Interviewer: The target is a collagen-like protein from Dyadobacter, possibly just one domain of it: MTKKLIPLLFVIAILFQGCKGDDGAPGVDGGTVLGTTFDLTKVNFTAANKYVTSYTFAATSPNVKVLESDLVLIYIYWGQDVLGNALDTWRLMPQTTYDTGLGALIYNFDRTVTDFSIFLDGNVDYSKLPASYTQNQTFRVVIIPSDFSSRKSGTVDYSDYEAVKKFYNIDESKIAKYPAK

The starting design is a 66-residue minibinder: GEPLLSPDQLYQLQRIFAGKFPAGAPPPSDEEVRRQAEQFMNKFKFNDAERRQFLEFVERYIEALR

The two are predicted to dock like this:
């Protein structure tokens, strides 16, 4: 009698999201770009990198000049909702959790017009965090030009990623992925 | 010897550290800035060479706040 105790690998679902199936409509630019969205994947926070990862907009949004007035939203992937249809969950940063039992862990970020950093914060000893909180993390960055946000009628709750996706017409099939080096 | 912070790491860590002192708050004392710098370097696991490198910035930052 064989007992199977490992039903699913959570991380595999993230790895199979992909730009590699994306094929934009030939010869048509829709003319409306409501922002830029990209993913940062396989991010590790270690003592060697000082629990900081940094990117330039030139590398991650090469076709868009990011302005000081533009809105930069960053979501951390929080796993699949096991109470529903196994849907991905995304939490708006800064994101605080006490779930480790080791104190407050905060996933935080900052930016300029040229670059941004994602870093650990809070009162937890980072060296004691379980690997699931520091290794192989995924972030989704959404950049909304200020003139789009001022001209779009209505409002949206930025902490609700699904509402943001709908409001700004984010096409998840076209999201570029940038794995950490 | 012991590796230093790269120029990119140093820039990003300096910016993250400076973000602890928002412009809308009263200016911090020199002592408060130095205390925060020690906590920052401990939390981020700086080695001795990295600490010396970062403390040079901290002293310039204090002078700029005056």

Where do they meet?

Designer: The binder's helices lie against target strands and loops, with nonpolar side chains at Val52, Phe119 and Tyr126, acidic ones at Asp110 and Asp115, and a loop carrying Lys50. Every structure and outcome here is a prediction, with no binding measurement behind it.

Interviewer: The first trial is Gln9Leu + Lys43Gln + Phe44Arg. What do the original residues do?

Designer: Gln9 hydrogen-bonds to the backbone of target Ala48. Lys43 does likewise with target Gly122 and rests on Tyr126, while Phe44 lies against target Lys50, Val52 and Tyr126. With the mutations, predicted affinity rises sharply, making this the template, the design that subsequent trials build on and are compared with.

Leu9 meets target Asn49 and Lys50, and Gln43 adds a hydrogen bond to the target's Val124 backbone. Arg44 bonds to the backbone of target Lys50 and Leu120 while lying against Lys50, Tyr51 and Tyr126. Arginine's long stem and polar tip may suit this mixed surface, though the trial cannot apportion credit.

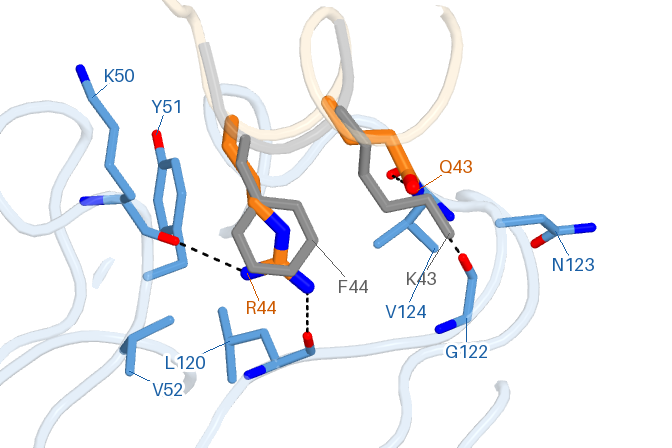
Phe44Arg and Lys43Gln near target Lys50, Tyr51, Leu120 and Gly122, with old side chains gray, new ones orange and target residues blue. Dashes in these pictures mark polar contacts in a single prediction; the text follows the consensus of the predictions, so the two can differ.

Interviewer: What about Arg44Phe alone, exchanging that backbone-bonding residue for the original ring?

Designer: Predicted binding is much weaker, and no reliable pose emerges. Phenylalanine cannot supply those side-chain hydrogen bonds, which suggests they matter greatly in this template.

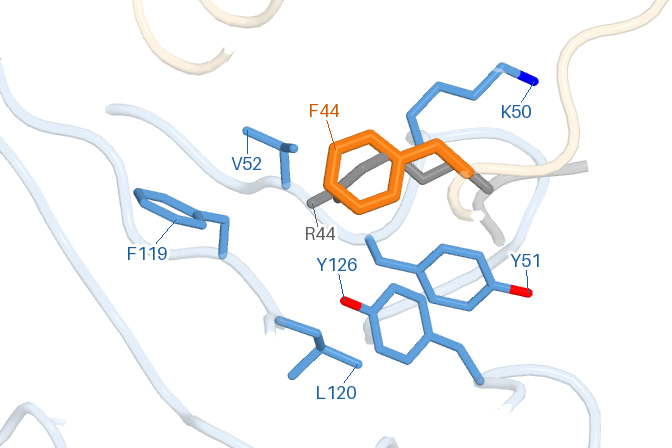
Arg44Phe beside target Lys50, Tyr51, Leu120 and Tyr126.

Interviewer: And Leu9Asn + Arg44Leu + Glu50Ala?

Designer: Leu9 touches target Asn49 and Lys50, Arg44 holds the target backbone, and the binder's Glu50 forms a salt bridge with target Lys50. The variant is a far poorer predicted binder, with no dependable placement. Losing nonpolar contact, hydrogen bonds or the charge pair could each contribute.

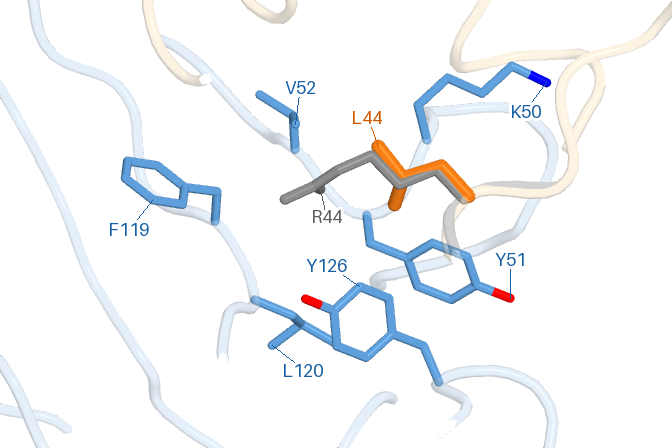
Arg44Leu, overlaid on the earlier pose, near target Lys50, Leu120 and Tyr126.

Interviewer: How does Leu13Phe + Arg15Met + Phe46Tyr fare?

Designer: Leu13 and Phe46 both lean on target Lys50. Arg15 pairs with target Asp110 and Asp115, hydrogen-bonds to Ser117 and touches Thr112. Predicted affinity falls steeply, leaving the pose uncertain. Methionine has no charge to offer the aspartates, but crowding around Lys50 is also possible.

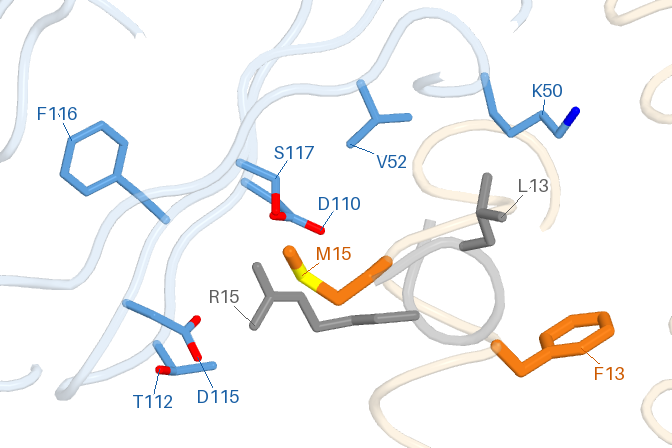
Arg15Met and Leu13Phe, overlaid on the earlier pose, with target Lys50, Asp110, Asp115 and Ser117.

Interviewer: Take Glu50Phe, at the residue paired with target Lys50.

Designer: That mutation alone makes predicted binding far weaker, without a trustworthy pose. The likely reason is that a neutral ring cannot balance the lysine's positive charge, though its bulk may also interfere.

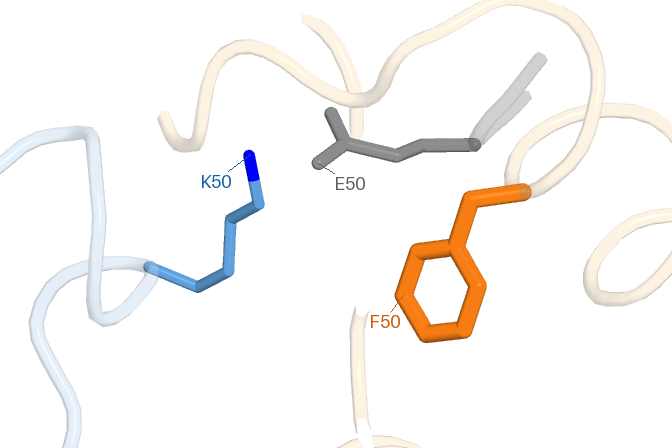
Glu50Phe next to target Lys50.

Interviewer: What happens with Gln14Ala?

Designer: Gln14, in the first helix, has no lasting contact with the target. Predicted affinity rises, and the template takes on Ala14. The alanine only grazes target Ile12, and Arg15 loses its contact with target Thr112, so the contacts don't explain the gain. Alanine's preference for helices might help.

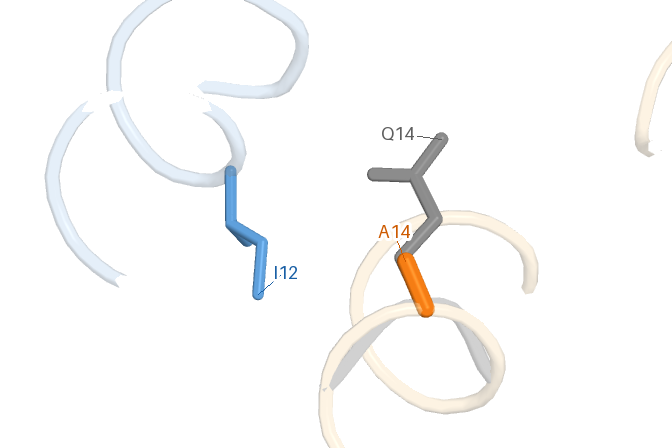
Gln14Ala near target Ile12, with the old binder overlaid on the new pose.

Interviewer: Next is Leu13Arg + Lys45Ile + Phe57Val.

Designer: Leu13 sits against target Lys50, Lys45 touches target Ala47 and pairs with Asp125, and Phe57 has no consistent target partner. This is a much poorer predicted binder that cannot be placed reliably. Arg13 might repel target Lys50, and shrinking Phe57 might loosen the binder's fold, but neither effect is isolated.

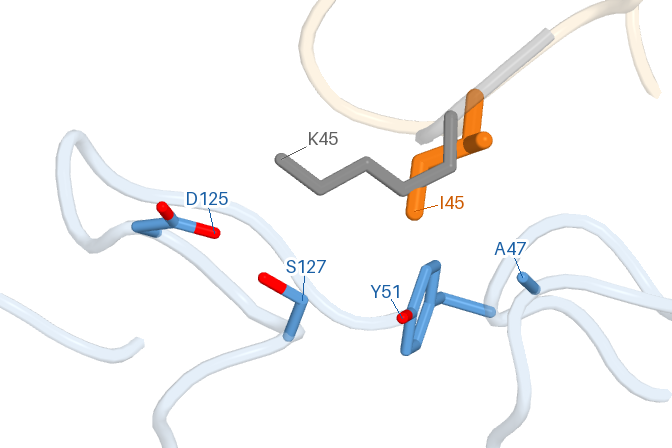
Lys45Ile near target Ala47 and Asp125.

Interviewer: And Leu9Phe + Leu10His + Tyr61Arg?

Designer: Leu9 contacts target Asn49, Leu10 has no regular target contact, and Tyr61 rests on target Leu8. Predicted affinity falls a long way, and the pose is unresolved. Putting polar or charged groups at positions 10 and 61 may disturb the fold or the contact with Leu8.

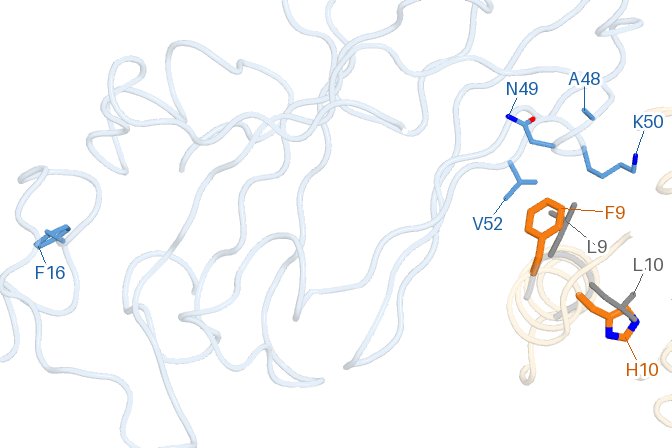
Leu9Phe and Leu10His with target Phe16, Asn49, Lys50 and Val52.

Interviewer: What about Leu9Phe + Ala23Arg + Arg66Glu?

Designer: Leu9 again starts against target Asn49, while Ala23 and Arg66 just brush target Leu5 and Lys3, respectively. Predicted binding is weaker, so the template stands. Phe9 reaches target Asn49, Lys50 and Val52, whereas Arg23 and Glu66 find no stable partners. Wider contact at position 9 does not ensure a gain, although the ring itself may not be responsible for the loss.

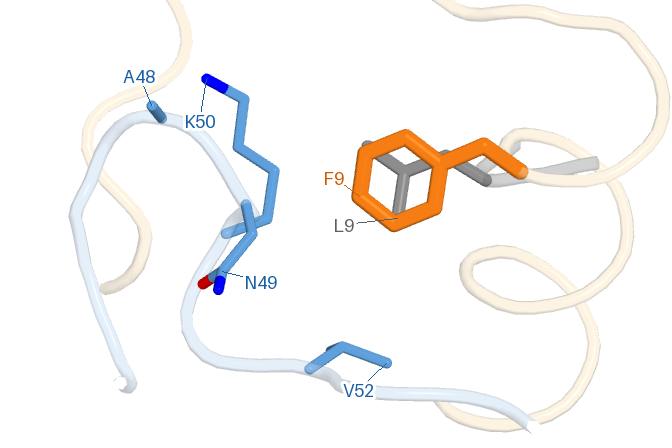
Leu9Phe among target Ala48, Asn49, Lys50 and Val52.

Interviewer: Consider Arg15Ala + Ile16Leu + Arg44Lys.

Designer: Arg15 engages target Asp110, Asp115 and Ser117, Ile16 sits on target Val52 and Phe119, and Arg44 bonds to the target backbone. The result is a far poorer predicted binder with no convincing pose. Alanine cannot form salt bridges, and lysine keeps arginine's charge without its broad hydrogen-bonding tip. Any of the mutations could contribute.

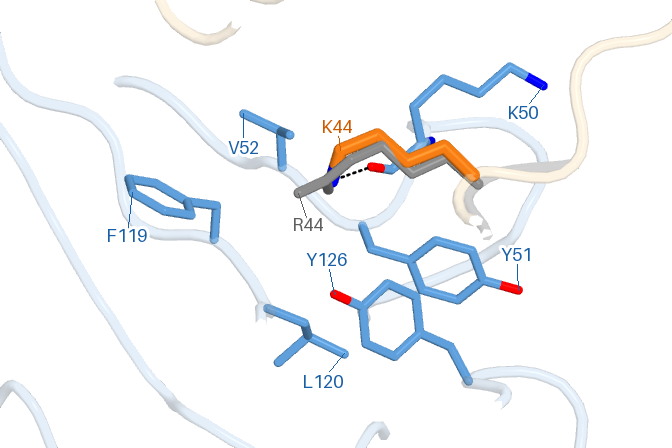
Arg44Lys beside target Lys50, Tyr51, Leu120 and Tyr126.

Interviewer: How about Tyr11Ile + Ile16Ala + Glu50Asp?

Designer: Tyr11 touches target Ile12, Ile16 covers target Val52 and Phe119, and Glu50 pairs with target Lys50. Predicted affinity falls heavily, and the placement is doubtful. All the replacements are smaller, so they may leave nonpolar surface uncovered or fall short of the lysine.

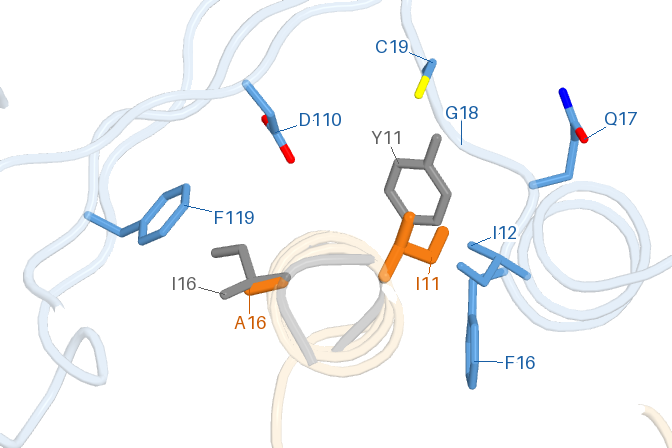
Tyr11Ile and Ile16Ala, overlaid on the earlier pose, near target Ile12, Phe16 and Phe119.

Interviewer: And Leu10Ile + Arg44Thr + Leu65Arg?

Designer: Leu10 has no persistent target contact, Arg44 bonds to the backbone of target Lys50 and Leu120, and Leu65 meets target Leu5. Predicted binding is much weaker, again without a credible pose. Threonine is probably too short to replace arginine's bonds, and Arg65 puts charge at a nonpolar contact. Their effects cannot be separated.

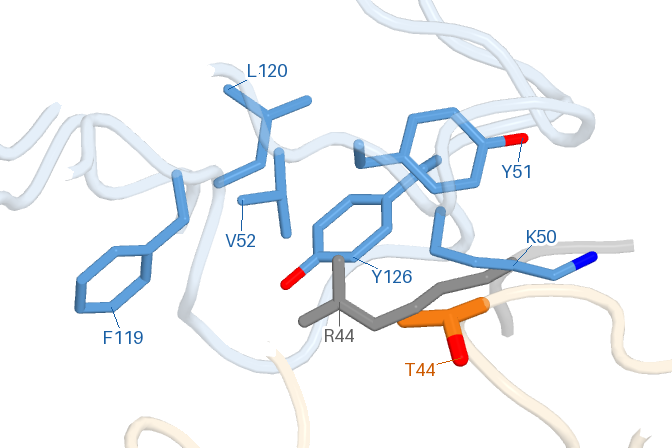
Arg44Thr near target Lys50, Leu120 and Tyr126.

Interviewer: What comes of Gln12Leu + Lys45Gly + Arg60Glu?

Designer: Gln12 lies against target Ser54, Lys45 contacts target Ala47 and Asp125, and Arg60 has no settled target partner. This is a better predicted binder, and all three mutations enter the template.

The pose shifts. Leu12 touches target Val52 as well as Ser54, Gly45 skims target Ala47 and Lys50, and Glu60 lightly meets target Pro7, Leu8 and Val11. Binder Tyr11 gains contact with target Phe10, and binder Lys20 forms a salt bridge with target Asp121, while Arg15 loses its hydrogen bond to target Ser117. Leucine plausibly suits the nonpolar Val52, but the gain belongs to the combination. It comes despite the lost salt bridge to target Asp125.

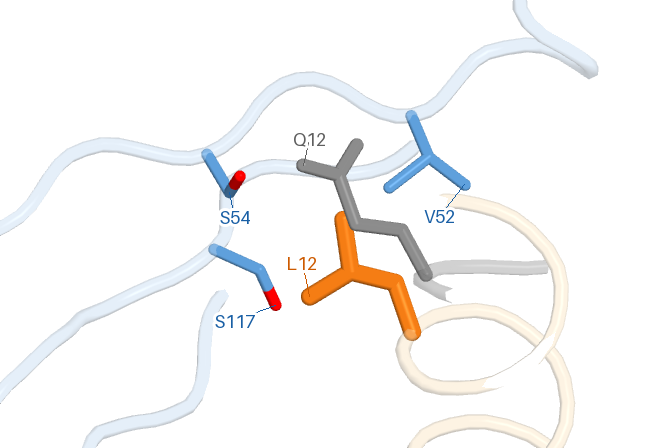
Gln12Leu with target Val52, Ser54 and Ser117.

Interviewer: What does Ala18Tyr do?

Designer: Ala18 makes only glancing contact with target Ile14. Predicted affinity falls, so alanine stays. Tyr18 establishes no steady target contact, suggesting that the extra bulk finds nothing useful to rest on.

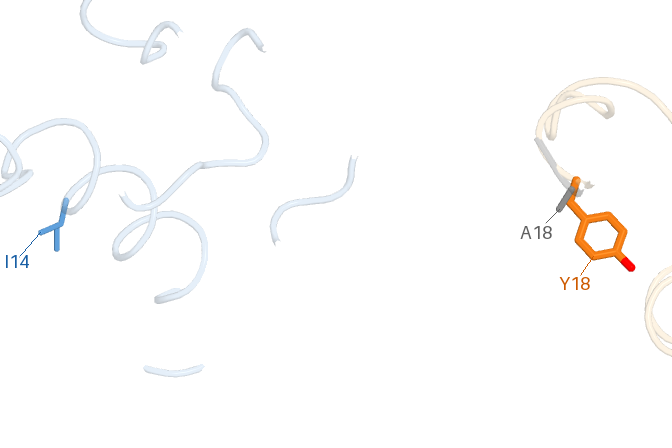
Ala18Tyr near target Ile14.

Interviewer: And Ile16Leu by itself, at the contact with target Val52 and Phe119?

Designer: Predicted binding is weaker, and the template keeps isoleucine. Leu16 touches the same target residues, but binder Leu12 loses target Val52 and binder Lys20 loses its salt bridge with target Asp121. Moving the side chain's branch point may alter how the helix sits.

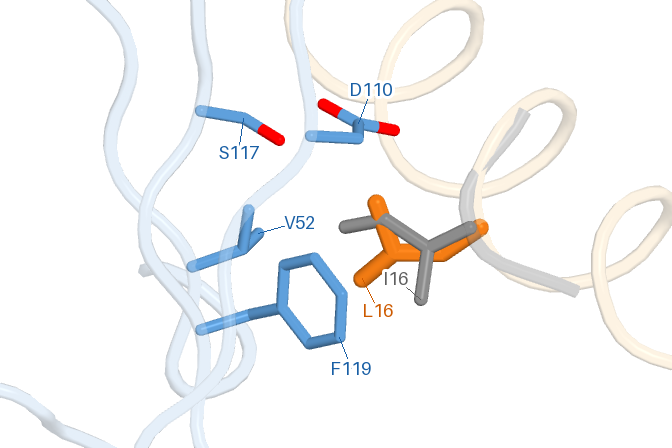
Ile16Leu against target Val52 and Phe119.

Interviewer: Which design comes out best overall?

Designer: The one carrying Gln9Leu + Gln12Leu + Gln14Ala + Lys43Gln + Phe44Arg + Lys45Gly + Arg60Glu. It is a far better predicted binder than the start, with a confidently modelled interface. Its sequence is: GEPLLSPDLLYLLARIFAGKFPAGAPPPSDEEVRRQAEQFMNQRGFNDAERRQFLEFVEEYIEALR

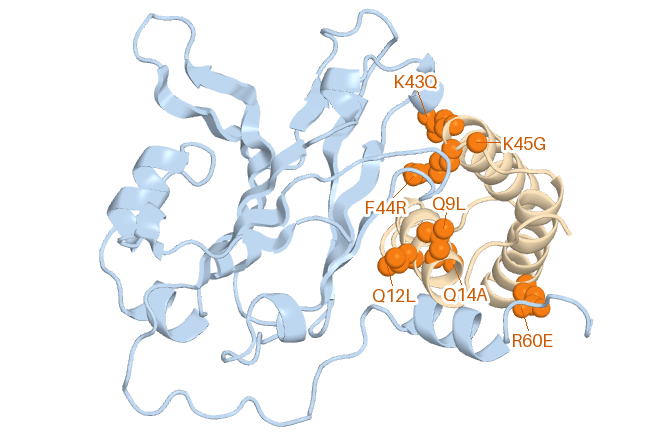
The final complex, with the target pale blue, the binder pale orange and side chains that differ from the start as orange spheres.

Interviewer: So what does this target want from a binder?

Designer: The predictions favor arginine at binder position 44, bonding to the backbone of target Lys50 and Leu120, and glutamate at 50, pairing with target Lys50. Isoleucine is preferred to leucine at 16, against target Val52 and Phe119, and small alanines suit 14 and 18. Single mutations support each of these choices.

With less direct evidence, they favor nonpolar binder residues around the target's Asn49 to Ser54 stretch: Leu5, Leu9, Leu12, Leu13 and Phe46. Binder Tyr11 and Phe57 meet the target's nonpolar helix. Positive charges at 15 and 20 match target Asp110, Asp115 and Asp121, and Gln43 bonds to the target backbone at Gly122 and Val124.

They argue against replacing Arg44 or Glu50 with a nonpolar ring, adding bulk at 18, or assuming that similar side chains are interchangeable at 16.